Mutational analysis of a minibinder designed against dCTP deaminase

The target is dCTP deaminase.

Target sequence: MGLKSDKWIREQSIENQMIEPFCEENIGKGVVSYGLSSYGYDIRVGCEFKIFTNIGGTVVDPKNFDEKNVVDFIGDICIVPPNSFALARTVEYFKMPHDVLAICLGKSTYARCGIIVNVTPFEPGFNGHITIEISNTTPLPAKIYANEGIAQVLFLQGDEPCETSYADKKGKYQDQEGITLPRILK

Starting binder sequence: GLSEEEILAILVELGKRMWRLSAEWIAKLRNGEDARPVFRELVRVHDDLARRAEGLDRARIYAAVAAN

Here is the predicted structure of the unmutated complex.
Amino acid sequence: MGLKSDKWIREQSIENQMIEPFCEENIGKGVVSYGLSSYGYDIRVGCEFKIFTNIGGTVVDPKNFDEKNVVDFIGDICIVPPNSFALARTVEYFKMPHDVLAICLGKSTYARCGIIVNVTPFEPGFNGHITIEISNTTPLPAKIYANEGIAQVLFLQGDEPCETSYADKKGKYQDQEGITLPRILK
Amino acid sequence: GLSEEEILAILVELGKRMWRLSAEWIAKLRNGEDARPVFRELVRVHDDLARRAEGLDRARIYAAVAAN
Repeated sequence: MGLKSDKWIREQSIENQMIEPFCEENIGKGVVSYGLSSYGYDIRVGCEFKIFTNIGGTVVDPKNFDEKNVVDFIGDICIVPPNSFALARTVEYFKMPHDVLAICLGKSTYARCGIIVNVTPFEPGFNGHITIEISNTTPLPAKIYANEGIAQVLFLQGDEPCETSYADKKGKYQDQEGITLPRILK
Repeated sequence: GLSEEEILAILVELGKRMWRLSAEWIAKLRNGEDARPVFRELVRVHDDLARRAEGLDRARIYAAVAAN
């Protein structure tokens, strides 16, 4: 029960592929740190980005999302335009236990620069790469380093098994491989 | 050397250049053109700005750039 430590995270990742690829060390020299920590795991952002190109004068509607204003980019460094937004995905594929929920916090390295990483919970039973939402709140273009740390994941084990898992509900983002734009279930 | 105000003025000019380069980079990506030269210059200018900004109050830098 409660917050899971490095021992538990390691066991789940080695034995059940909870985190793949799994980095047993915490790597921090010359990079935004990633890998296993005492009570969490620092995940990496991948090299694929969807950059939003029509900010300011365009009405953004989550129920009627306009995919035409998105530019795809692949690279080791992404530059997010000022006052703009990008989507990315984790390097890691997650297989969440049915009794564990994860929360994620953007790393302070980015947050202290005015780069906000938005985190949605990893639902119990979720399988997939995690979509990373990156907001540049500054008046300058912001550099994002691919294949380096972006956020810290904390794993919370519930007191009881859930009655309906994410997979049982056929969740919108189950088994996602690439970056997924916003979806509304009909 | 340079006063804090003089450094801020340089940072504002670098910020304006980054704005132009960022816009050009996005336009080339959108149009399927070779964006690599513009991107390399954008990264270089970003790194130059970062080096010159070392030790300065980030809030002051952002306010100065946003004003222009």

All structures and effects on binding described here are computed, and none has been measured.

Variant 1. The binder carries Phe39His in helix 2, where the phenylalanine rests against the target's strand residues Phe73, Ile77 and Ile79. Predicted affinity rises, and the variant becomes the current lead. His39 gives up Ile79 but keeps the other contacts and forms a hydrogen bond to the backbone of Ile77. Elsewhere, binder Val43 reaches target Ile77, and binder His46 hydrogen-bonds to the backbone of target Pro141. Histidine probably suits this site because it offers both a flat ring for the nonpolar side chains and a polar nitrogen for the strand backbone.

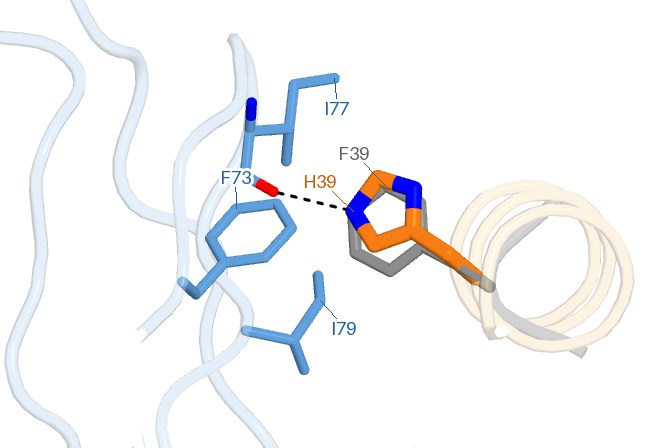
Phe39His is shown near target Phe73, Ile77 and Ile79, with the old side chain in gray, the new one in orange and target residues in blue. Here and below, any dashes link polar atoms that lie close in one sampled model; the text counts only contacts that most of the models share.

Variant 2. His39Phe + His46Phe + Leu56Arg changes both of those binder histidines and a loop leucine that has no stable target contact. His39 holds the hydrogen bond to target Ile77, while His46 bonds to target Pro141 and lies against Lys143. The variant ranks lower than the current lead. Phe39 regains Ile79, Phe46 touches Ala142 and Lys143, and Arg56 stays unengaged. Both histidine hydrogen bonds disappear, as do the contacts of binder Trp19, Ser22 and Val43 with target Pro139, Pro141 and Ile77, respectively. Undoing the first mutation is a plausible contributor, although the three effects cannot be separated.

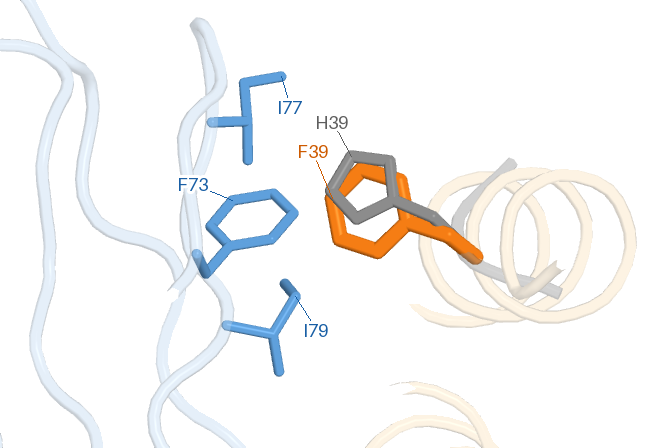
His39Phe is shown with target Phe73, Ile77 and Ile79.

Variant 3. Arg51Glu reverses a charge in binder helix 2, at a position with no persistent target contact. Computed binding is essentially unchanged, and the mutation is not kept. Glu51 also makes no lasting contact, which likely explains why its charge matters so little.

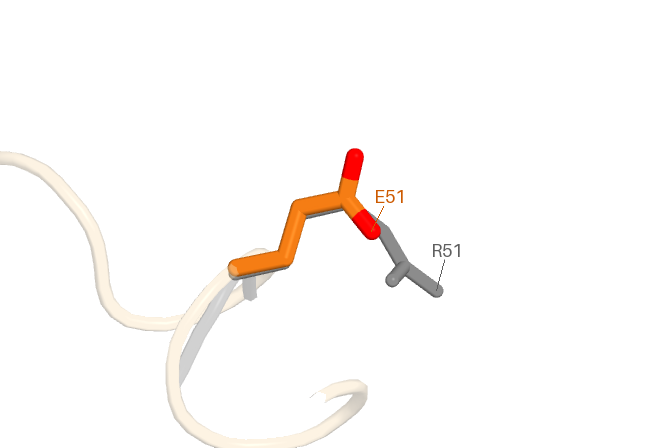
Arg51Glu is shown with no target residue near enough to draw.

Variant 4. Ile26Asn alters binder helix 1, where the isoleucine sits against target Ile51, Thr53 and Pro81. Predicted affinity falls sharply. The complex can no longer be modelled reliably, so no contacts can be assigned to the asparagine. A polar amide is probably a poor substitute for a branched hydrocarbon on this largely nonpolar surface, where it would shed water with little compensation.

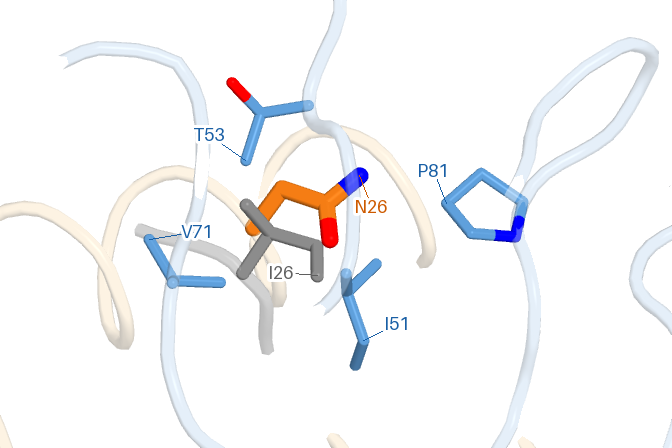
Ile26Asn is shown with target Ile51, Thr53, Val71 and Pro81.

Variant 5. Trp25Val + Val43Trp + Val65Trp changes a residue in each binder helix. In the current lead, Trp25 covers target Ile51, Phe73 and Ile79, Val43 touches Ile77, and Val65 meets Pro139 and Leu140. This combination ranks far lower, and its placement on the target is uncertain. Shrinking Trp25 may leave a hydrophobic hollow, while the new tryptophans may crowd spaces that fit valine. Any of these could account for the loss.

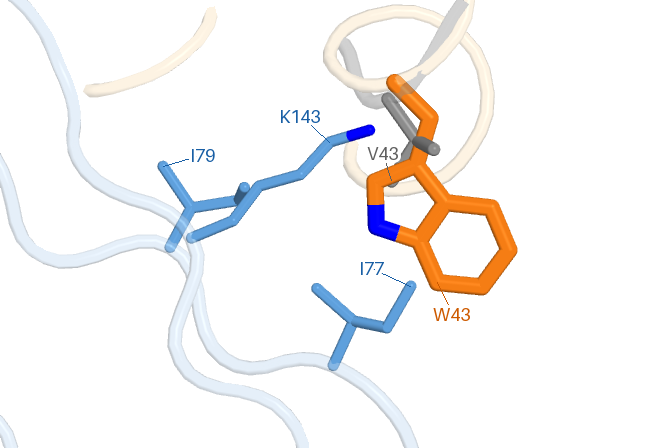
Val43Trp is shown with target Ile77, Ile79 and Lys143.

Variant 6. Leu29Glu replaces a leucine in binder helix 1 that lies across target Val71 and Phe73. Computed binding goes down steeply, and no dependable binding geometry emerges. The likely cause is the cost of placing a carboxylate against nonpolar side chains. Nearby target Asp72 could add charge repulsion.

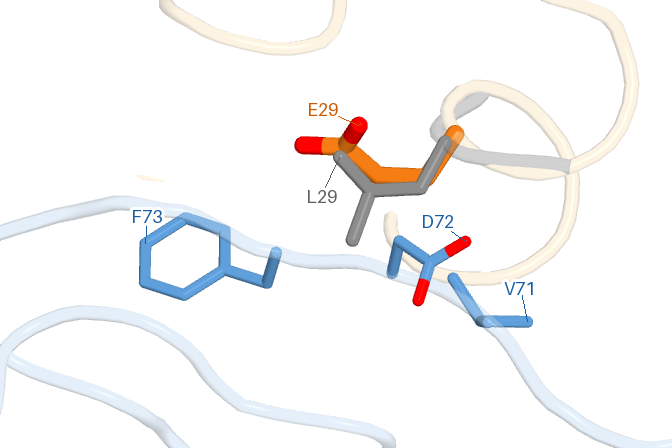
Leu29Glu is shown with target Val71, Asp72 and Phe73.

Variant 7. The next variant is Gly15Trp + Leu42Asp + Tyr62Trp. Binder Gly15 only grazes target Leu140, and binder Leu42 contacts target Ile79. Tyr62, in binder helix 3, hydrogen-bonds to the backbone of target Cys113 and lies along Thr138, Pro139 and Leu140. A large fall in predicted affinity follows, with no trustworthy model of the complex. An aspartate facing Ile79 would put a charge on the hydrophobic patch, and either tryptophan may be too large, but no mutation is tested alone.

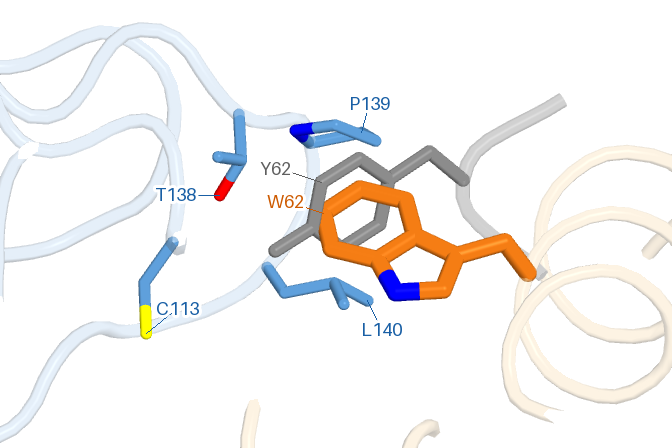
Tyr62Trp is shown with target Cys113, Thr138, Pro139 and Leu140.

Variant 8. His39Glu + His46Gln + Tyr62Phe changes binder side chains that hydrogen-bond to the target backbone at Ile77, Pro141 and Cys113, respectively. The variant ranks well below the current lead, and the prediction does not settle on a bound arrangement. Glutamate at position 39 is a reasonable suspect, since it brings charge next to target Phe73 and cannot donate a hydrogen bond. The contributions of the other two mutations are unresolved here.

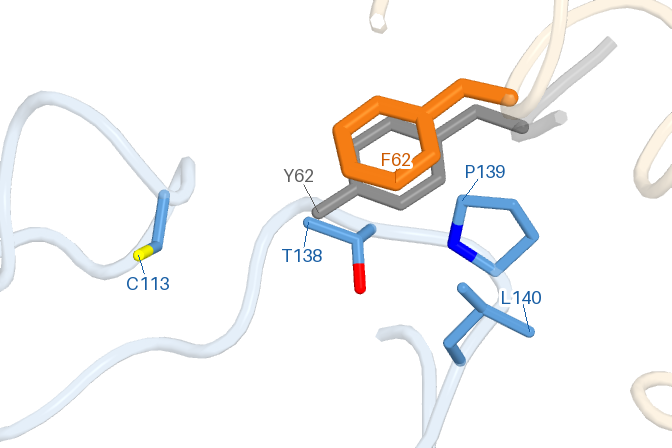
Tyr62Phe is shown with target Cys113, Thr138, Pro139 and Leu140.

Variant 9. Met18Phe + Trp19His + Leu49Phe alters the binder face opposite the target's Pro139 to Pro141 loop. Met18 touches Pro141 and Leu49 touches Leu140, while Trp19 contacts Pro82 and Pro139 and hydrogen-bonds to the Pro139 backbone. Computed binding goes down. Both phenylalanines keep their predecessors' partners, but His19 retains only Pro82. Binder Arg58 gains a hydrogen bond to the backbone of target Arg112, whereas binder Ser22 loses touch with Pro141 and His46 loses its hydrogen bond there. The new rings may shift how the binder sits on this loop, though the loss cannot be traced to any one of them.

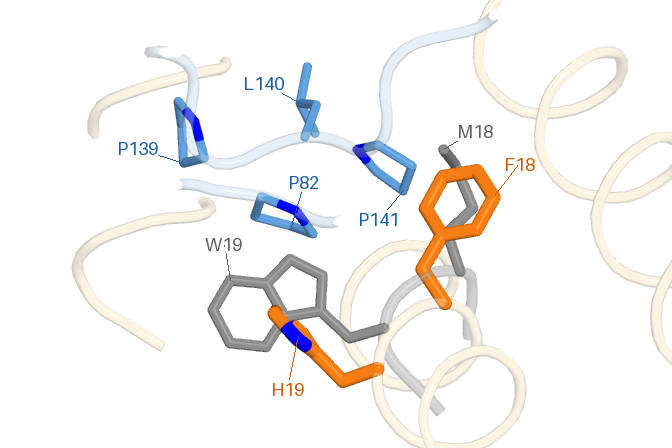
Trp19His and Met18Phe are shown with target Pro82, Pro139, Leu140 and Pro141.

Variant 10. His46Met replaces the helix 2 histidine of the binder that bonds to the backbone of target Pro141 and rests against Lys143. The variant ranks higher and is carried forward as the current lead. Met46 forgoes the hydrogen bond and makes nonpolar contact with Ile79, Pro141 and Lys143. Binder Trp19 moves from Pro139 to Pro141, losing its own hydrogen bond, and binder Ser22 releases Pro141. A flexible, nonpolar chain seems to fill the space between the target's strand and loop better than a rigid ring, enough to outweigh the lost polar contacts.

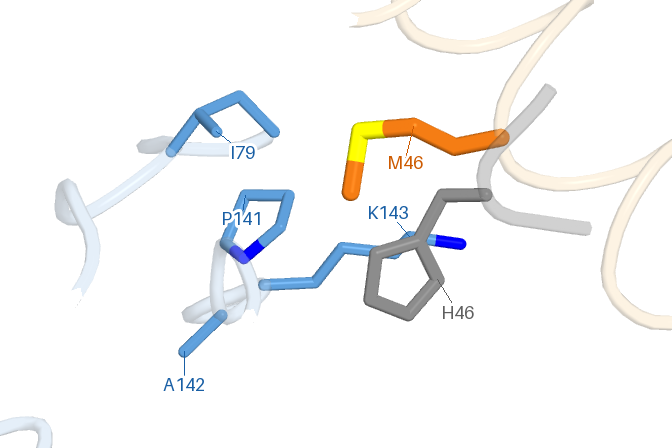
His46Met is shown with target Ile79, Pro141, Ala142 and Lys143.

Variant 11. Arg36Thr removes a positive charge from binder helix 2, where the arginine has no regular partner on the target. Predicted affinity stays about level, and the current lead is retained. Thr36 is similarly unengaged, suggesting that this position contributes little to the interface.

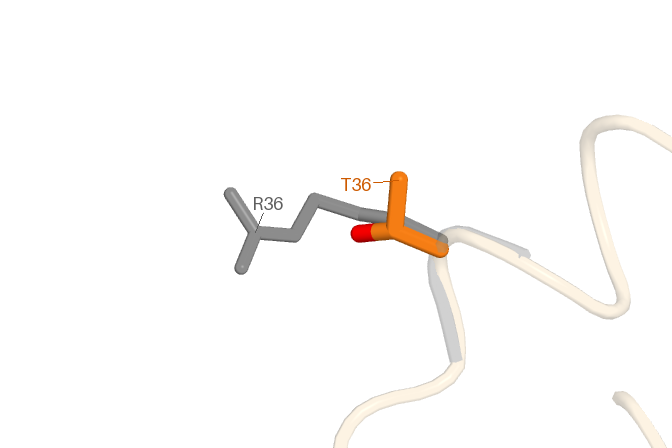
Arg36Thr is shown without target residues, as none lies close enough.

Variant 12. Ser22Leu + Val43Leu + Tyr62Phe makes three binder positions more hydrophobic. In the current lead, Ser22 has no stable contact, Val43 touches target Ile77, and Tyr62 now contacts only target Pro139. Computed binding goes up, and all three mutations enter the current lead. Leu22 brushes target Ile79, Pro82 and Pro141, Leu43 spans Ile77 and Ile79, and Phe62 stays on Pro139. Binder His39 loses its nonpolar contact with Ile77 but keeps the hydrogen bond. Fuller coverage around Ile79 is a plausible explanation, although no single mutation can be credited. Tyr62Phe, also present in variant 8, is evidently tolerated in this setting, where the hydroxyl has no target partner.

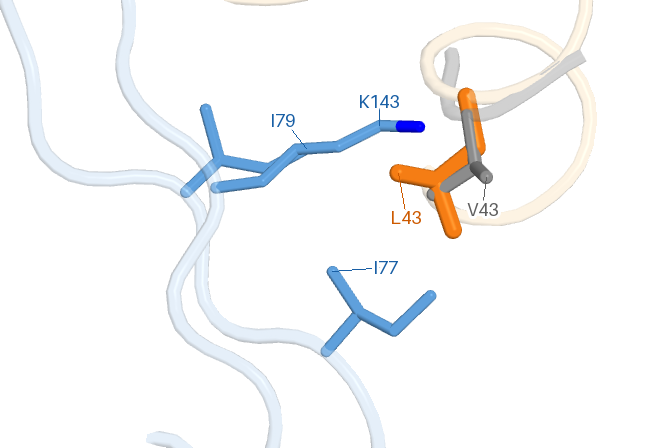
Val43Leu is shown with target Ile77, Ile79 and Lys143.

Variant 13. The mutations are Arg30Glu + Leu43Phe + Phe62Leu. Binder Arg30 hydrogen-bonds to target Thr53 and lies against Val71, while binder Leu43 covers Ile77 and Ile79 and Phe62 meets Pro139. Predicted affinity falls substantially. Glu30 keeps Val71 but loses the hydrogen bond, Phe43 exchanges Ile79 for Lys143, and Leu62 slides from Pro139 to Leu140. Binder Leu22 picks up target Pro81. The missing bond, the charge reversal near target Asp72 and the poorer coverage of Ile79 may each contribute.

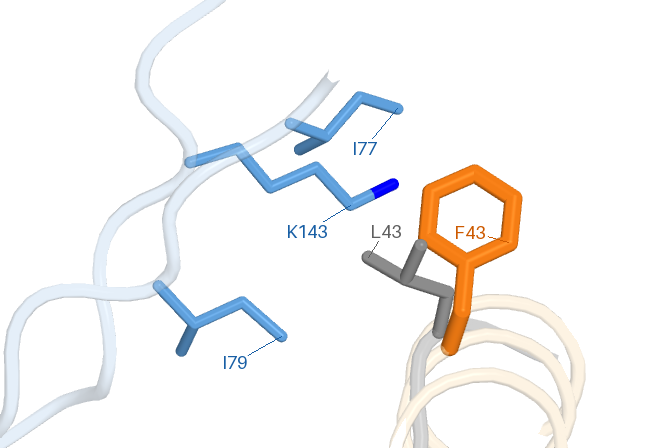
Leu43Phe is shown with target Ile77, Ile79 and Lys143.

Variant 14. Met46Tyr substitutes the binder methionine that bridges target Ile79, Pro141 and Lys143. The result ranks much lower than the current lead. Tyr46 hydrogen-bonds to the Pro141 backbone and keeps Lys143, and binder Leu22 settles against Pro141, but position 46 no longer reaches Ile79. Histidine and phenylalanine also miss Ile79 from this position. Together, these variants suggest that a flexible nonpolar fit is worth more here than a backbone hydrogen bond.

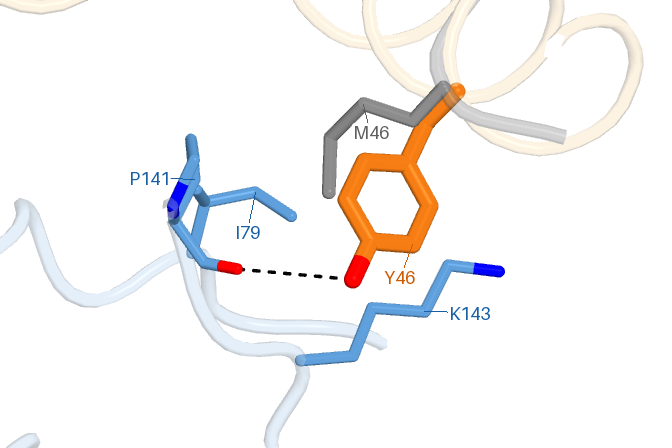
Met46Tyr is shown with target Ile79, Pro141 and Lys143.

Variant 15. Trp19Asp replaces a tryptophan in binder helix 1 that contacts target Pro82, Leu140 and Pro141. Computed binding barely moves, and the current lead keeps Trp19. Asp19 makes no sustained target contact, while binder Leu22 gains target Pro81. The contacts do not readily explain why so large a residue is dispensable. It may sit at the rim of the interface, where aspartate can remain in water.

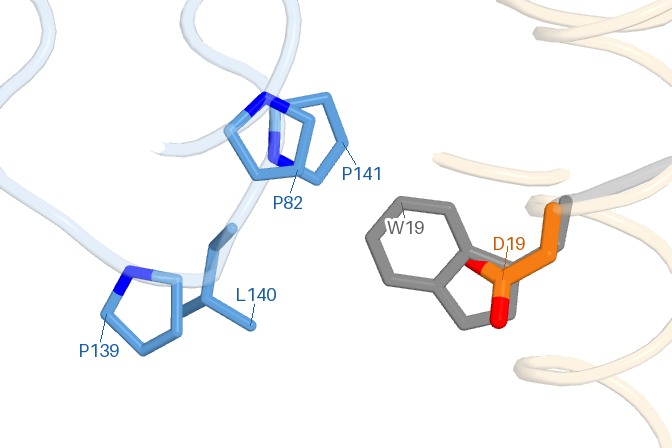
Trp19Asp is shown with target Pro82, Pro139, Leu140 and Pro141.

The best design overall is variant 12, which differs from the start by Ser22Leu + Phe39His + Val43Leu + His46Met + Tyr62Phe. Its predicted affinity is far higher than that of the starting binder, and its interface is modelled with confidence.

Final binder sequence: GLSEEEILAILVELGKRMWRLLAEWIAKLRNGEDARPVHRELLRVMDDLARRAEGLDRARIFAAVAAN

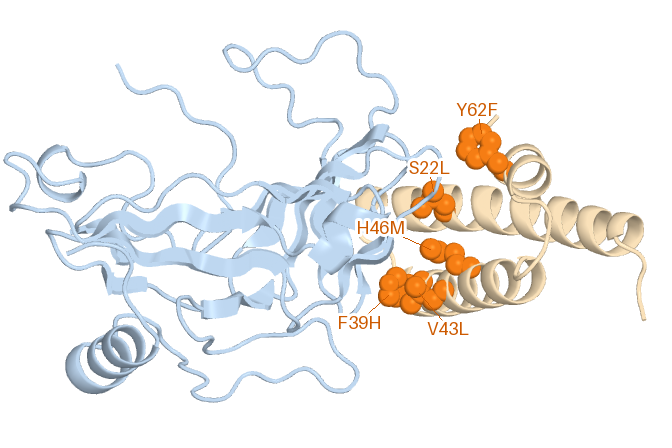
The final complex is shown with the target in pale blue, the binder in pale orange and side chains that differ from the start as orange spheres.

The predictions favor a binder that covers the target's hydrophobic strand surface of Ile51, Val71, Phe73, Ile77 and Ile79 and extends onto the Pro139 to Pro141 loop. Binder Trp25, Ile26, Leu29, Leu42 and Leu43 form the main nonpolar face, with Met18, Phe62 and Ala66 meeting the loop. Single mutations support nonpolar side chains at positions 26 and 29, a flexible methionine at 46 that reaches target Ile79, and a histidine at 39 that bonds to the Ile77 backbone. Evidence for a large aromatic at 25, leucine at 22, 42 and 43, and phenylalanine at 62 comes only from combined mutations. The final model also pairs binder Arg30 with target Thr53 and forms a salt bridge between binder Asp47 and target Lys143, though neither is tested in isolation.

The predictions disfavor polar or charged replacements at binder positions 26 and 29, rigid rings at 46 and, less certainly, a charge at 39 or 42 or a bulky aromatic at 43. Positions 19, 36 and 51 accept the substitutions tested singly with little computed effect. An added hydrogen bond appears useful when the surrounding nonpolar contact is largely preserved, as at position 39, but not when it comes at the cost of the closer fit at position 46.